The target is RNA 2',3'-cyclic phosphodiesterase.

Target sequence: MRLFIAIEIPDEIKEFLYQLIYLKTSLDGVSIVQKGNFHITLKFLGEVNEGLIPDITNTLRKISNGFSPFTLKITHPGVFPDKFKPRVIWIGTENTDSLKEMAKRIDEEMESLGFKREDKNFKSHITVARVKNFHNGKYLFEKILKKFSGESSQLKFQVEEFVLMKSTLTPKGSIYDVLQRFPLVK

Starting nanobody, numbered sequentially along the chain: QVQLVESGGGLVQAGDSLRLSCAASGLTFSKYLAGWFRQAPGREREFVASILPIGFVDYGTDSVKGRFAISRDNAKNTMYLQMNSLKPEDTAVYYCAAKDIKLALFDYDYWGQGTQVTVSS

The two are predicted to dock like this:
Amino acid sequence: MRLFIAIEIPDEIKEFLYQLIYLKTSLDGVSIVQKGNFHITLKFLGEVNEGLIPDITNTLRKISNGFSPFTLKITHPGVFPDKFKPRVIWIGTENTDSLKEMAKRIDEEMESLGFKREDKNFKSHITVARVKNFHNGKYLFEKILKKFSGESSQLKFQVEEFVLMKSTLTPKGSIYDVLQRFPLVK
Amino acid sequence: QVQLVESGGGLVQAGDSLRLSCAASGLTFSKYLAGWFRQAPGREREFVASILPIGFVDYGTDSVKGRFAISRDNAKNTMYLQMNSLKPEDTAVYYCAAKDIKLALFDYDYWGQGTQVTVSS
Repeated sequence: MRLFIAIEIPDEIKEFLYQLIYLKTSLDGVSIVQKGNFHITLKFLGEVNEGLIPDITNTLRKISNGFSPFTLKITHPGVFPDKFKPRVIWIGTENTDSLKEMAKRIDEEMESLGFKREDKNFKSHITVARVKNFHNGKYLFEKILKKFSGESSQLKFQVEEFVLMKSTLTPKGSIYDVLQRFPLVK
Repeated sequence: QVQLVESGGGLVQAGDSLRLSCAASGLTFSKYLAGWFRQAPGREREFVASILPIGFVDYGTDSVKGRFAISRDNAKNTMYLQMNSLKPEDTAVYYCAAKDIKLALFDYDYWGQGTQVTVSS
């Protein structure tokens, strides 16, 4: 199974993102993330043997019991790796101390189960498009920048849980299924 | 049954203000993406303004953004469009619309019948 650990996005934020990135006519070499698939990735686990799932879920439950719910703000649009040859277009979220510590704890505890540590500091973001054609990717990014207002302080949501997610690749794109939810109940 | 009913349109002179209202029944506006659109004769329907359940507001053009304000009164289940410094090019039929944010389609699900705004010079 291909698994990752994520924060789900509320319907109102998903709608905001969808309105922001919508294209009446598709752009060649630009894959728009489906509205239902918006999320913040906390840790990618990759291909996982089903026999490990009980250990993963037990560990994640212990982690979630150690954190209280917190609020995230939407910040700014961005790209990876850079604006000249974008591969990923994203909308940033606030990287609060709670979110940083939770992501760090997940990364550390997943290493004990055989998953490689992340080399880089956690960067909180919501992927909205993947880009193979950098001209069309730059066009979409510039369109997003023009629409994205300075009123981002009104755009926030509560994080009350994280999830273990299964990813299945189909001809029509990725399908995500929640395997288990982990409420923040400290 | 969902109904959206616009009111407050009329004939005014350039520089005047108008406040449009959209009363909803059969849905709760505060749970929908609510919007105003307009259509002048011989032109395509144009996005004017929208408001999300969380209160985020979007406007169709810079000239609208500086002059028009969308708002919502949840107690009355009513959306408003305050239009200031009206210009002849604002002459159109104004429609309110609502979109279920849980649906995947982009298009708005419910539409009013429209209210005419005419701005003379």

All structures and binding outcomes here come from computed predictions, not measurements.

Q: The first trial is Ile54Leu/Asp58Lys/Leu103Tyr. The binder's Ile54 packs against target Glu12 and Leu155, its Asp58 grazes target Lys147, and its Leu103 has a backbone hydrogen bond to target Lys35. What happens?

A: The combination is predicted to diminish binding, so the starting design remains the parent sequence. No reliable pose emerges. Lys58 might repel target Lys147, but no single edit can be blamed.

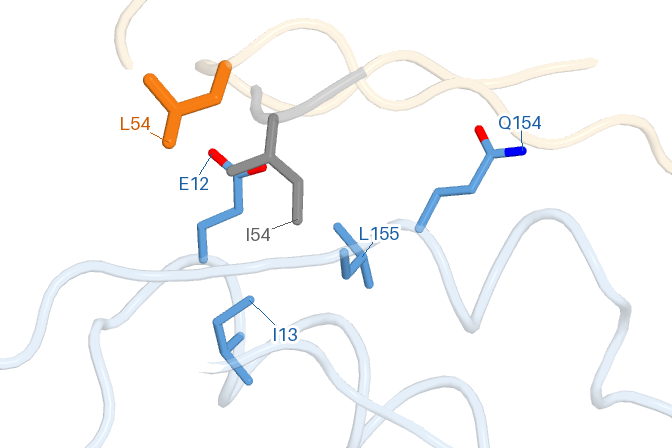
Ile54Leu near target Glu12 and Leu155, with the old side chain gray, the new one orange and target residues blue. Here and below, any dashes link polar atoms that lie close in one sampled model; the description keeps to bonds found in a majority of the models.

Q: What does Asp58Gln do to the CDR2 residue that grazes target Lys147?

A: Predicted binding is about the same, and the edit is not kept. Gln58 brushes target Phe16, Gln19 and Leu20, while binder Ala104 loses its backbone hydrogen bond to target Tyr18. Such light contact probably adds little.

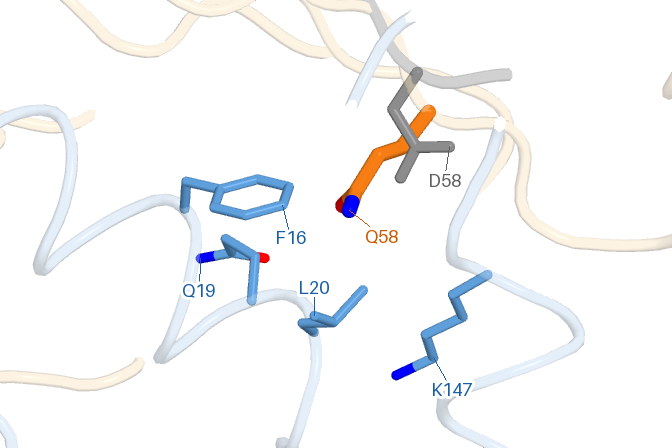
Asp58Gln with target Phe16, Gln19, Leu20 and Lys147.

Q: In CDR1, Leu33 rests against target Glu15 and Gln19. How does Leu33Glu fare?

A: The modelled interface deteriorates sharply, leaving no dependable pose. The likely cause is a negative charge placed beside the target's own Glu15.

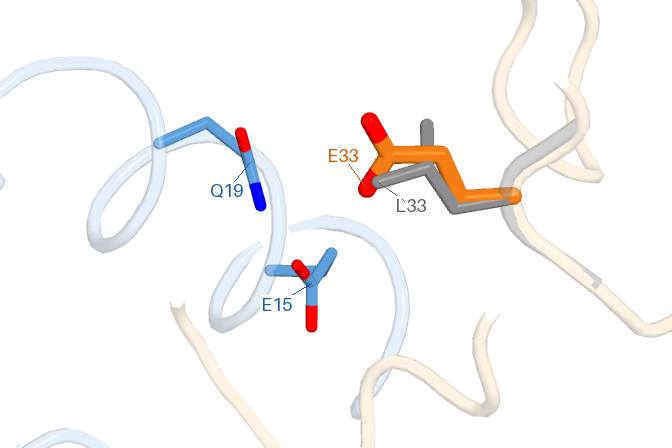
Leu33Glu overlaid on the parent's pose, with target Glu15 and Gln19.

Q: What about Leu52His/Ile101Phe/Phe106Arg? Leu52 contacts target Glu15 and Phe16. In CDR3, Ile101 lies against target Asp11, Glu12 and Glu15, with a backbone hydrogen bond to Lys35, and Phe106 meets target Tyr18, Gln19 and Tyr22.

A: These edits are expected to hurt greatly, and the binder cannot be placed with confidence. Disturbing several hydrophobic contacts at once may be too much, though the individual effects are unknown.

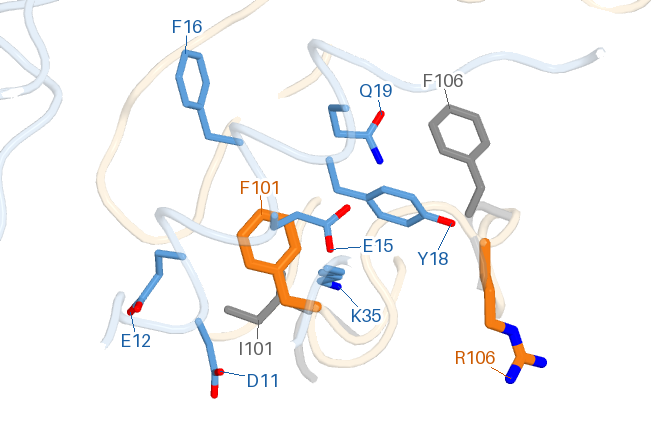
Ile101Phe and Phe106Arg overlaid on the parent's pose, with target Asp11, Glu12, Glu15, Tyr18 and Gln19.

Q: Gly55 in CDR2 has no consistent contact with the target. What follows from Gly55Tyr?

A: It is predicted to diminish binding. Tyr55 finds no stable partner either, so contacts do not explain the result. The loop may need glycine's backbone freedom.

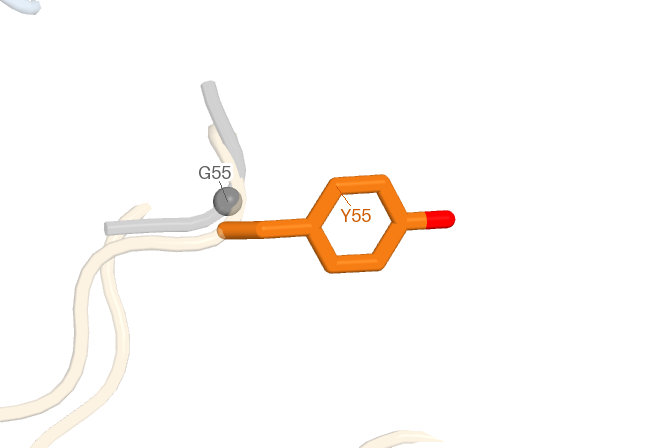
Gly55Tyr, with no target residue close enough to draw.

Q: Phe56, also in CDR2, lies against target Phe16 and Leu155. What does Phe56Asn do?

A: Predicted binding falls steeply, and no credible pose remains. A small polar amide is probably a poor cover for these hydrophobic target residues.

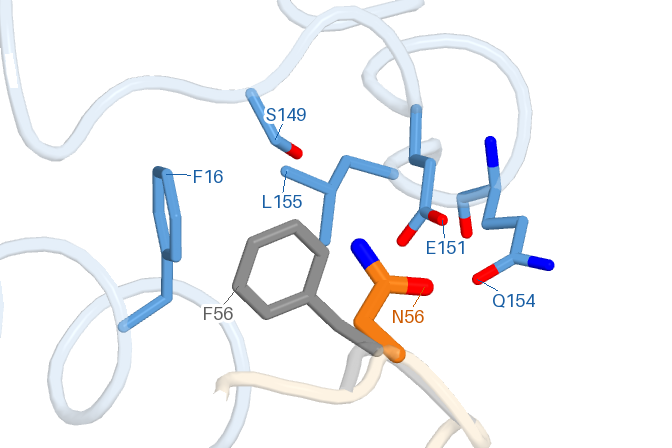
Phe56Asn overlaid on the parent's pose, with target Phe16 and Leu155.

Q: How does Leu52Met affect the CDR2 contact with target Glu15 and Phe16?

A: The modelled interface deteriorates, and the parent sequence is still the starting design. Met52 touches the same residues, so the cause is unclear; branched leucine may fit better than flexible methionine.

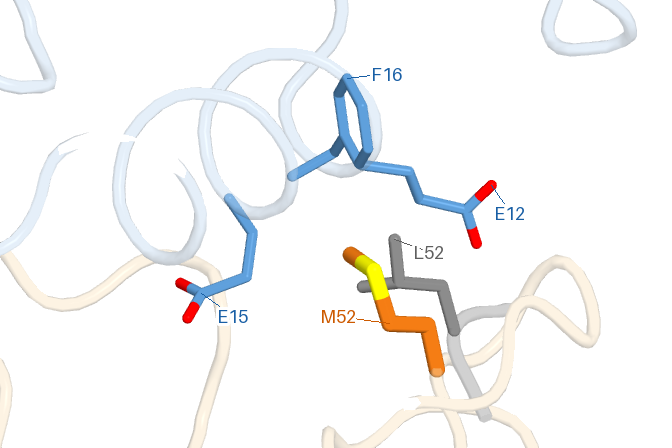
Leu52Met with target Glu12, Glu15 and Phe16.

Q: Asp58 makes only glancing contact with target Lys147. What comes of Asp58Phe?

A: It is predicted to boost binding greatly, and this variant becomes the parent sequence. Phe58 packs against target Phe16, Gln19, Leu20 and Lys147. Binder Asp62 gains a salt bridge to target Lys146, while binder Phe106 leaves target Gln19. The ring probably buries a largely hydrophobic patch that aspartate leaves open and glutamine only skims.

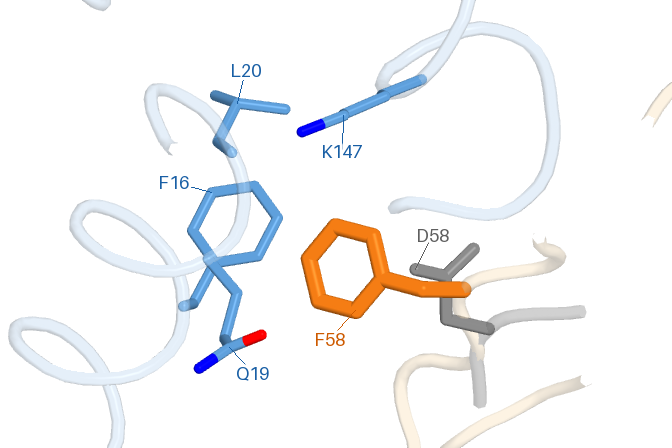
Asp58Phe with target Phe16, Gln19, Leu20 and Lys147.

Q: What does Leu33Ile/Phe58Val/Ile101Val do? Leu33 touches target Glu15 and Gln19, Phe58 covers the patch around target Leu20, and Ile101 lies along target Asp11, Glu12 and Glu15.

A: The modelled interface deteriorates badly, with no trustworthy pose. Both valines shorten packing side chains, and losing the ring at 58 is a plausible cause, though this trial does not isolate it.

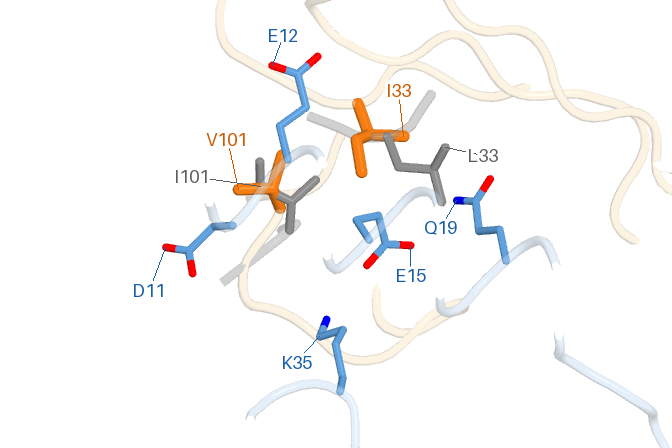
Ile101Val and Leu33Ile with target Asp11, Glu12, Glu15 and Gln19.

Q: And Leu33Ile/Phe56Tyr/Ile101Pro? Leu33 and Ile101 share target Glu15, while Phe56 sits on target Phe16 and Leu155.

A: The set is expected to hurt considerably. Ile33 keeps its contacts, and Tyr56 adds hydrogen bonds to target Ser149. Pro101, however, loses target Asp11 and Glu12, binder Leu52 and Lys99 stop packing on target Glu15, and binder Glu44 loses its salt bridge to target Lys24. The lost contacts may outweigh the new bonds.

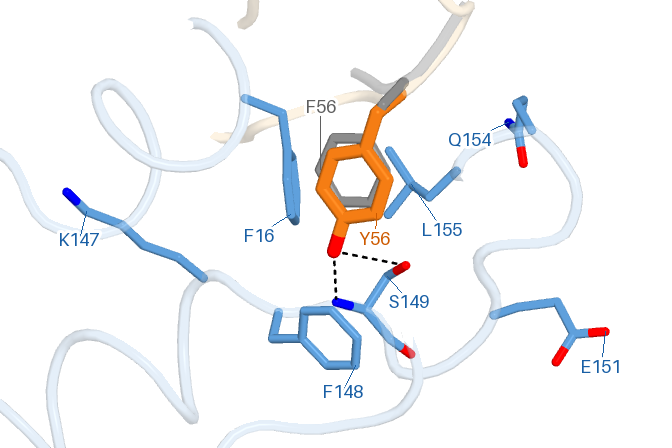
Phe56Tyr with target Phe16, Ser149 and Leu155.

Q: What is the effect of Phe56Val alone, where the ring meets target Phe16 and Leu155?

A: It is predicted to diminish binding. Val56 reaches both residues but presumably covers less of them, and binder Lys99 no longer packs against target Glu15.

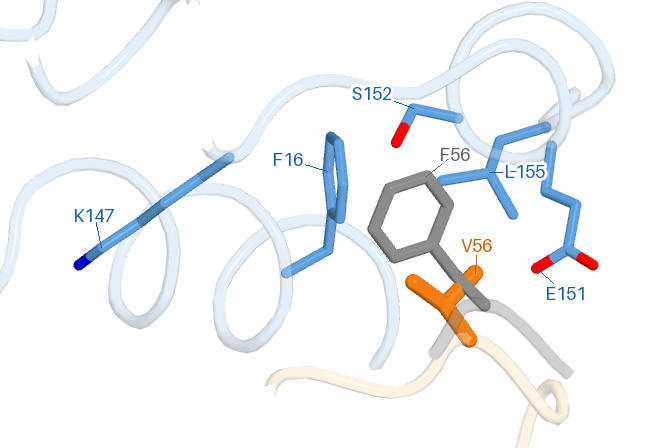
Phe56Val with target Phe16, Glu151 and Leu155.

Q: How does Leu103Lys/Leu105Gly/Phe106Pro in CDR3 fare? Leu103 hydrogen-bonds through its backbone to target Lys35, Leu105 skims target Tyr18, and Phe106 rests on target Tyr18 and Tyr22.

A: The modelled interface improves, and all three edits enter the parent sequence. Lys103 keeps the backbone bond, Gly105 still skims Tyr18, and Pro106 packs only on Tyr22. Binder Glu44 and Ala104 lose their bonds to target Lys24 and Tyr18, respectively. Contacts do not account for the gain; glycine and proline may favor a suitable loop shape, but no edit earns individual credit.

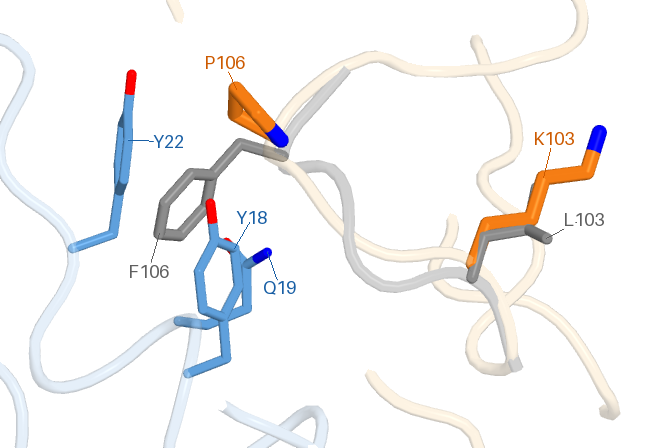
Phe106Pro and Leu103Lys with target Tyr18, Gln19 and Tyr22.

Q: Ile54 in CDR2 leans on target Glu12 and Leu155. What happens with Ile54Ser?

A: Predicted binding hardly changes, and the parent sequence stays. Ser54 hydrogen-bonds to target Glu12 through both side chain and backbone, which may offset the packing it gives up.

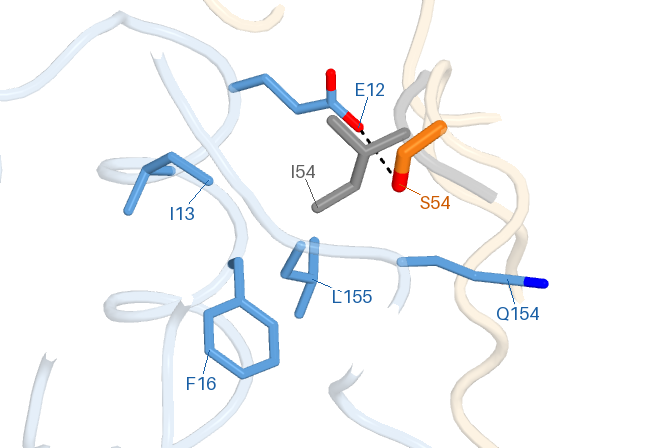
Ile54Ser with target Glu12 and Leu155.

Q: What about Ile54Leu/Phe56Val/Ile101Leu? Ile54 and Ile101 share target Glu12, and Phe56 now touches target Phe16, Gly150, Glu151, Ser152 and Leu155.

A: The modelled interface holds level, and the edits are not adopted. Both leucines preserve the old contacts, and Leu54 adds a backbone hydrogen bond to target Glu12. Val56 loses target Gly150 and Ser152, while binder Lys102 gains a salt bridge to target Asp11. These gains, or the altered CDR3, may explain why valine shows no cost here.

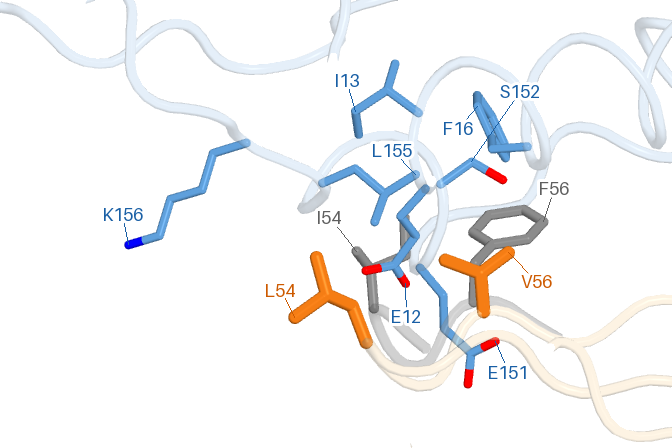
Phe56Val and Ile54Leu with target Glu12, Phe16, Glu151 and Leu155.

Q: Phe58 packs against target Phe16, Gln19, Leu20 and Lys147. What does Phe58Val do by itself?

A: It is expected to hurt severely. Val58 only brushes target Gln19. Binder Leu52 and Ile54 pick up target Gln19 and Phe16, respectively, while binder Leu33 loses Gln19 and binder Phe56 loses target Leu155. Valine seems too short to span the patch, so being hydrophobic is not enough.

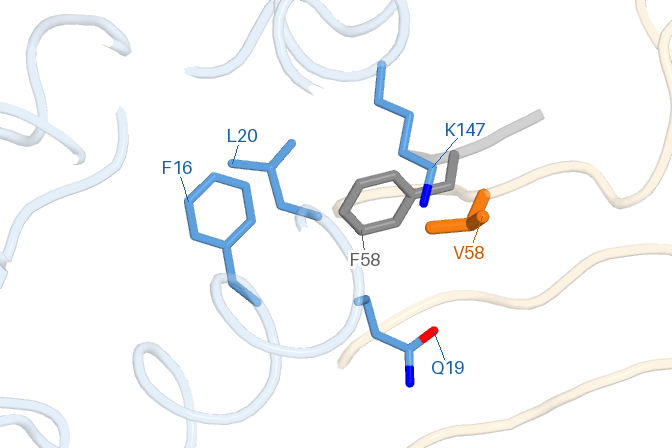
Phe58Val with target Phe16, Gln19, Leu20 and Lys147.

Q: How does Leu33Met/Phe56Ile/Ile101Phe turn out? Leu33 meets target Glu15 and Gln19, Phe56 spans target Phe16 and the loop around Glu151, and Ile101 has its backbone bond to target Lys35.

A: Predicted binding drops sharply. Met33 keeps its partners, Ile56 loses target Gly150 and Ser152, and Phe101 retains its packing but loses the Lys35 bond. A bulky ring at 101 may shift the backbone, although the edits cannot be separated.

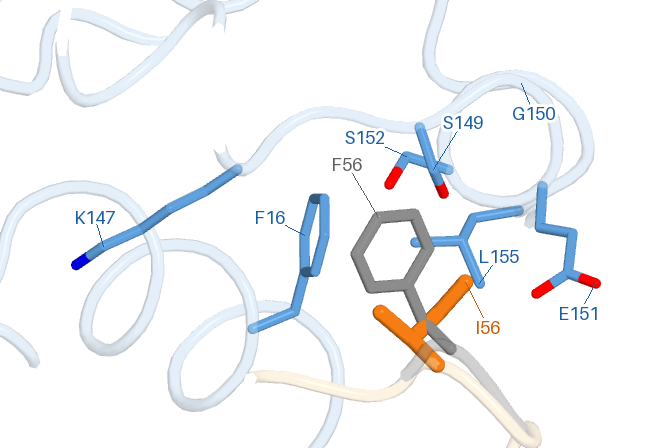
Phe56Ile with target Phe16, Gly150, Glu151, Ser152 and Leu155.

Q: What follows from Ile54Leu/Phe56His/Lys99Ala? Ile54 and Phe56 both touch target Leu155, and Lys99 in CDR3 forms a salt bridge with target Glu15 while lying near the like charge of target Lys35.

A: The modelled interface deteriorates greatly, so the parent sequence stands. Leu54 adds target Ile13, His56 hydrogen-bonds to target Ser152 but leaves Leu155, and Ala99 makes no lasting contact. Because Leu54 is tolerated in another combination, the lost salt bridge and the more polar ring are likelier causes.

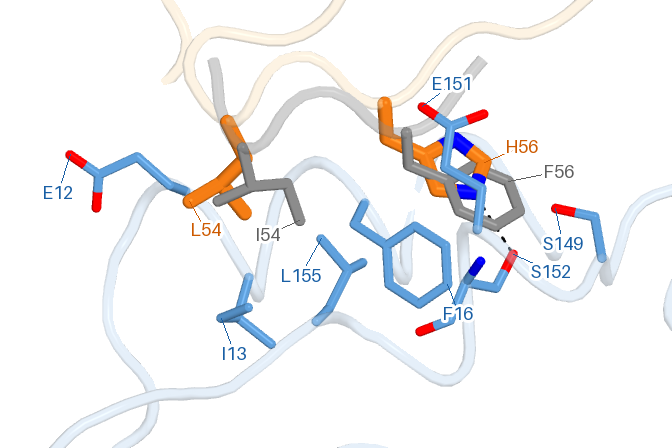
Phe56His and Ile54Leu with target Glu12, Ile13, Phe16, Ser152 and Leu155.

The best design carries Asp58Phe/Leu103Lys/Leu105Gly/Phe106Pro. Its modelled interface is confident, and it is predicted to bind far better than the start.

Final sequence: QVQLVESGGGLVQAGDSLRLSCAASGLTFSKYLAGWFRQAPGREREFVASILPIGFVFYGTDSVKGRFAISRDNAKNTMYLQMNSLKPEDTAVYYCAAKDIKKAGPDYDYWGQGTQVTVSS

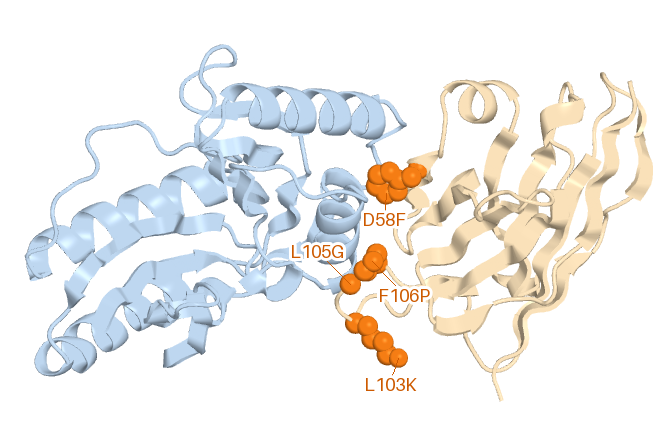
The final complex, with the target pale blue, the binder pale orange and the changed side chains as orange spheres.

Against this target, the predictions favor hydrophobic CDR2 side chains gathered around target Phe16. Binder position 58 does best with phenylalanine, which reaches target Leu20 and Lys147. Phenylalanine is also preferred at 56, against target Leu155, and leucine at 52. Position 54 accepts either packing or hydrogen bonding to target Glu12.

Around target Glu15, the best model keeps binder Leu33, Ile101 and the Lys99 salt bridge, though the last two are never tested alone. Its CDR3 holds target Lys35 by backbone hydrogen bonds from 101 and 103, and Lys103, Gly105 and Pro106 are favored as a set.

The predictions argue against an acid at binder position 33, a bulky replacement for Gly55, a small polar residue at 56 and a short side chain at 58. They also suggest that extra hydrogen bonds do not reliably make up for lost packing.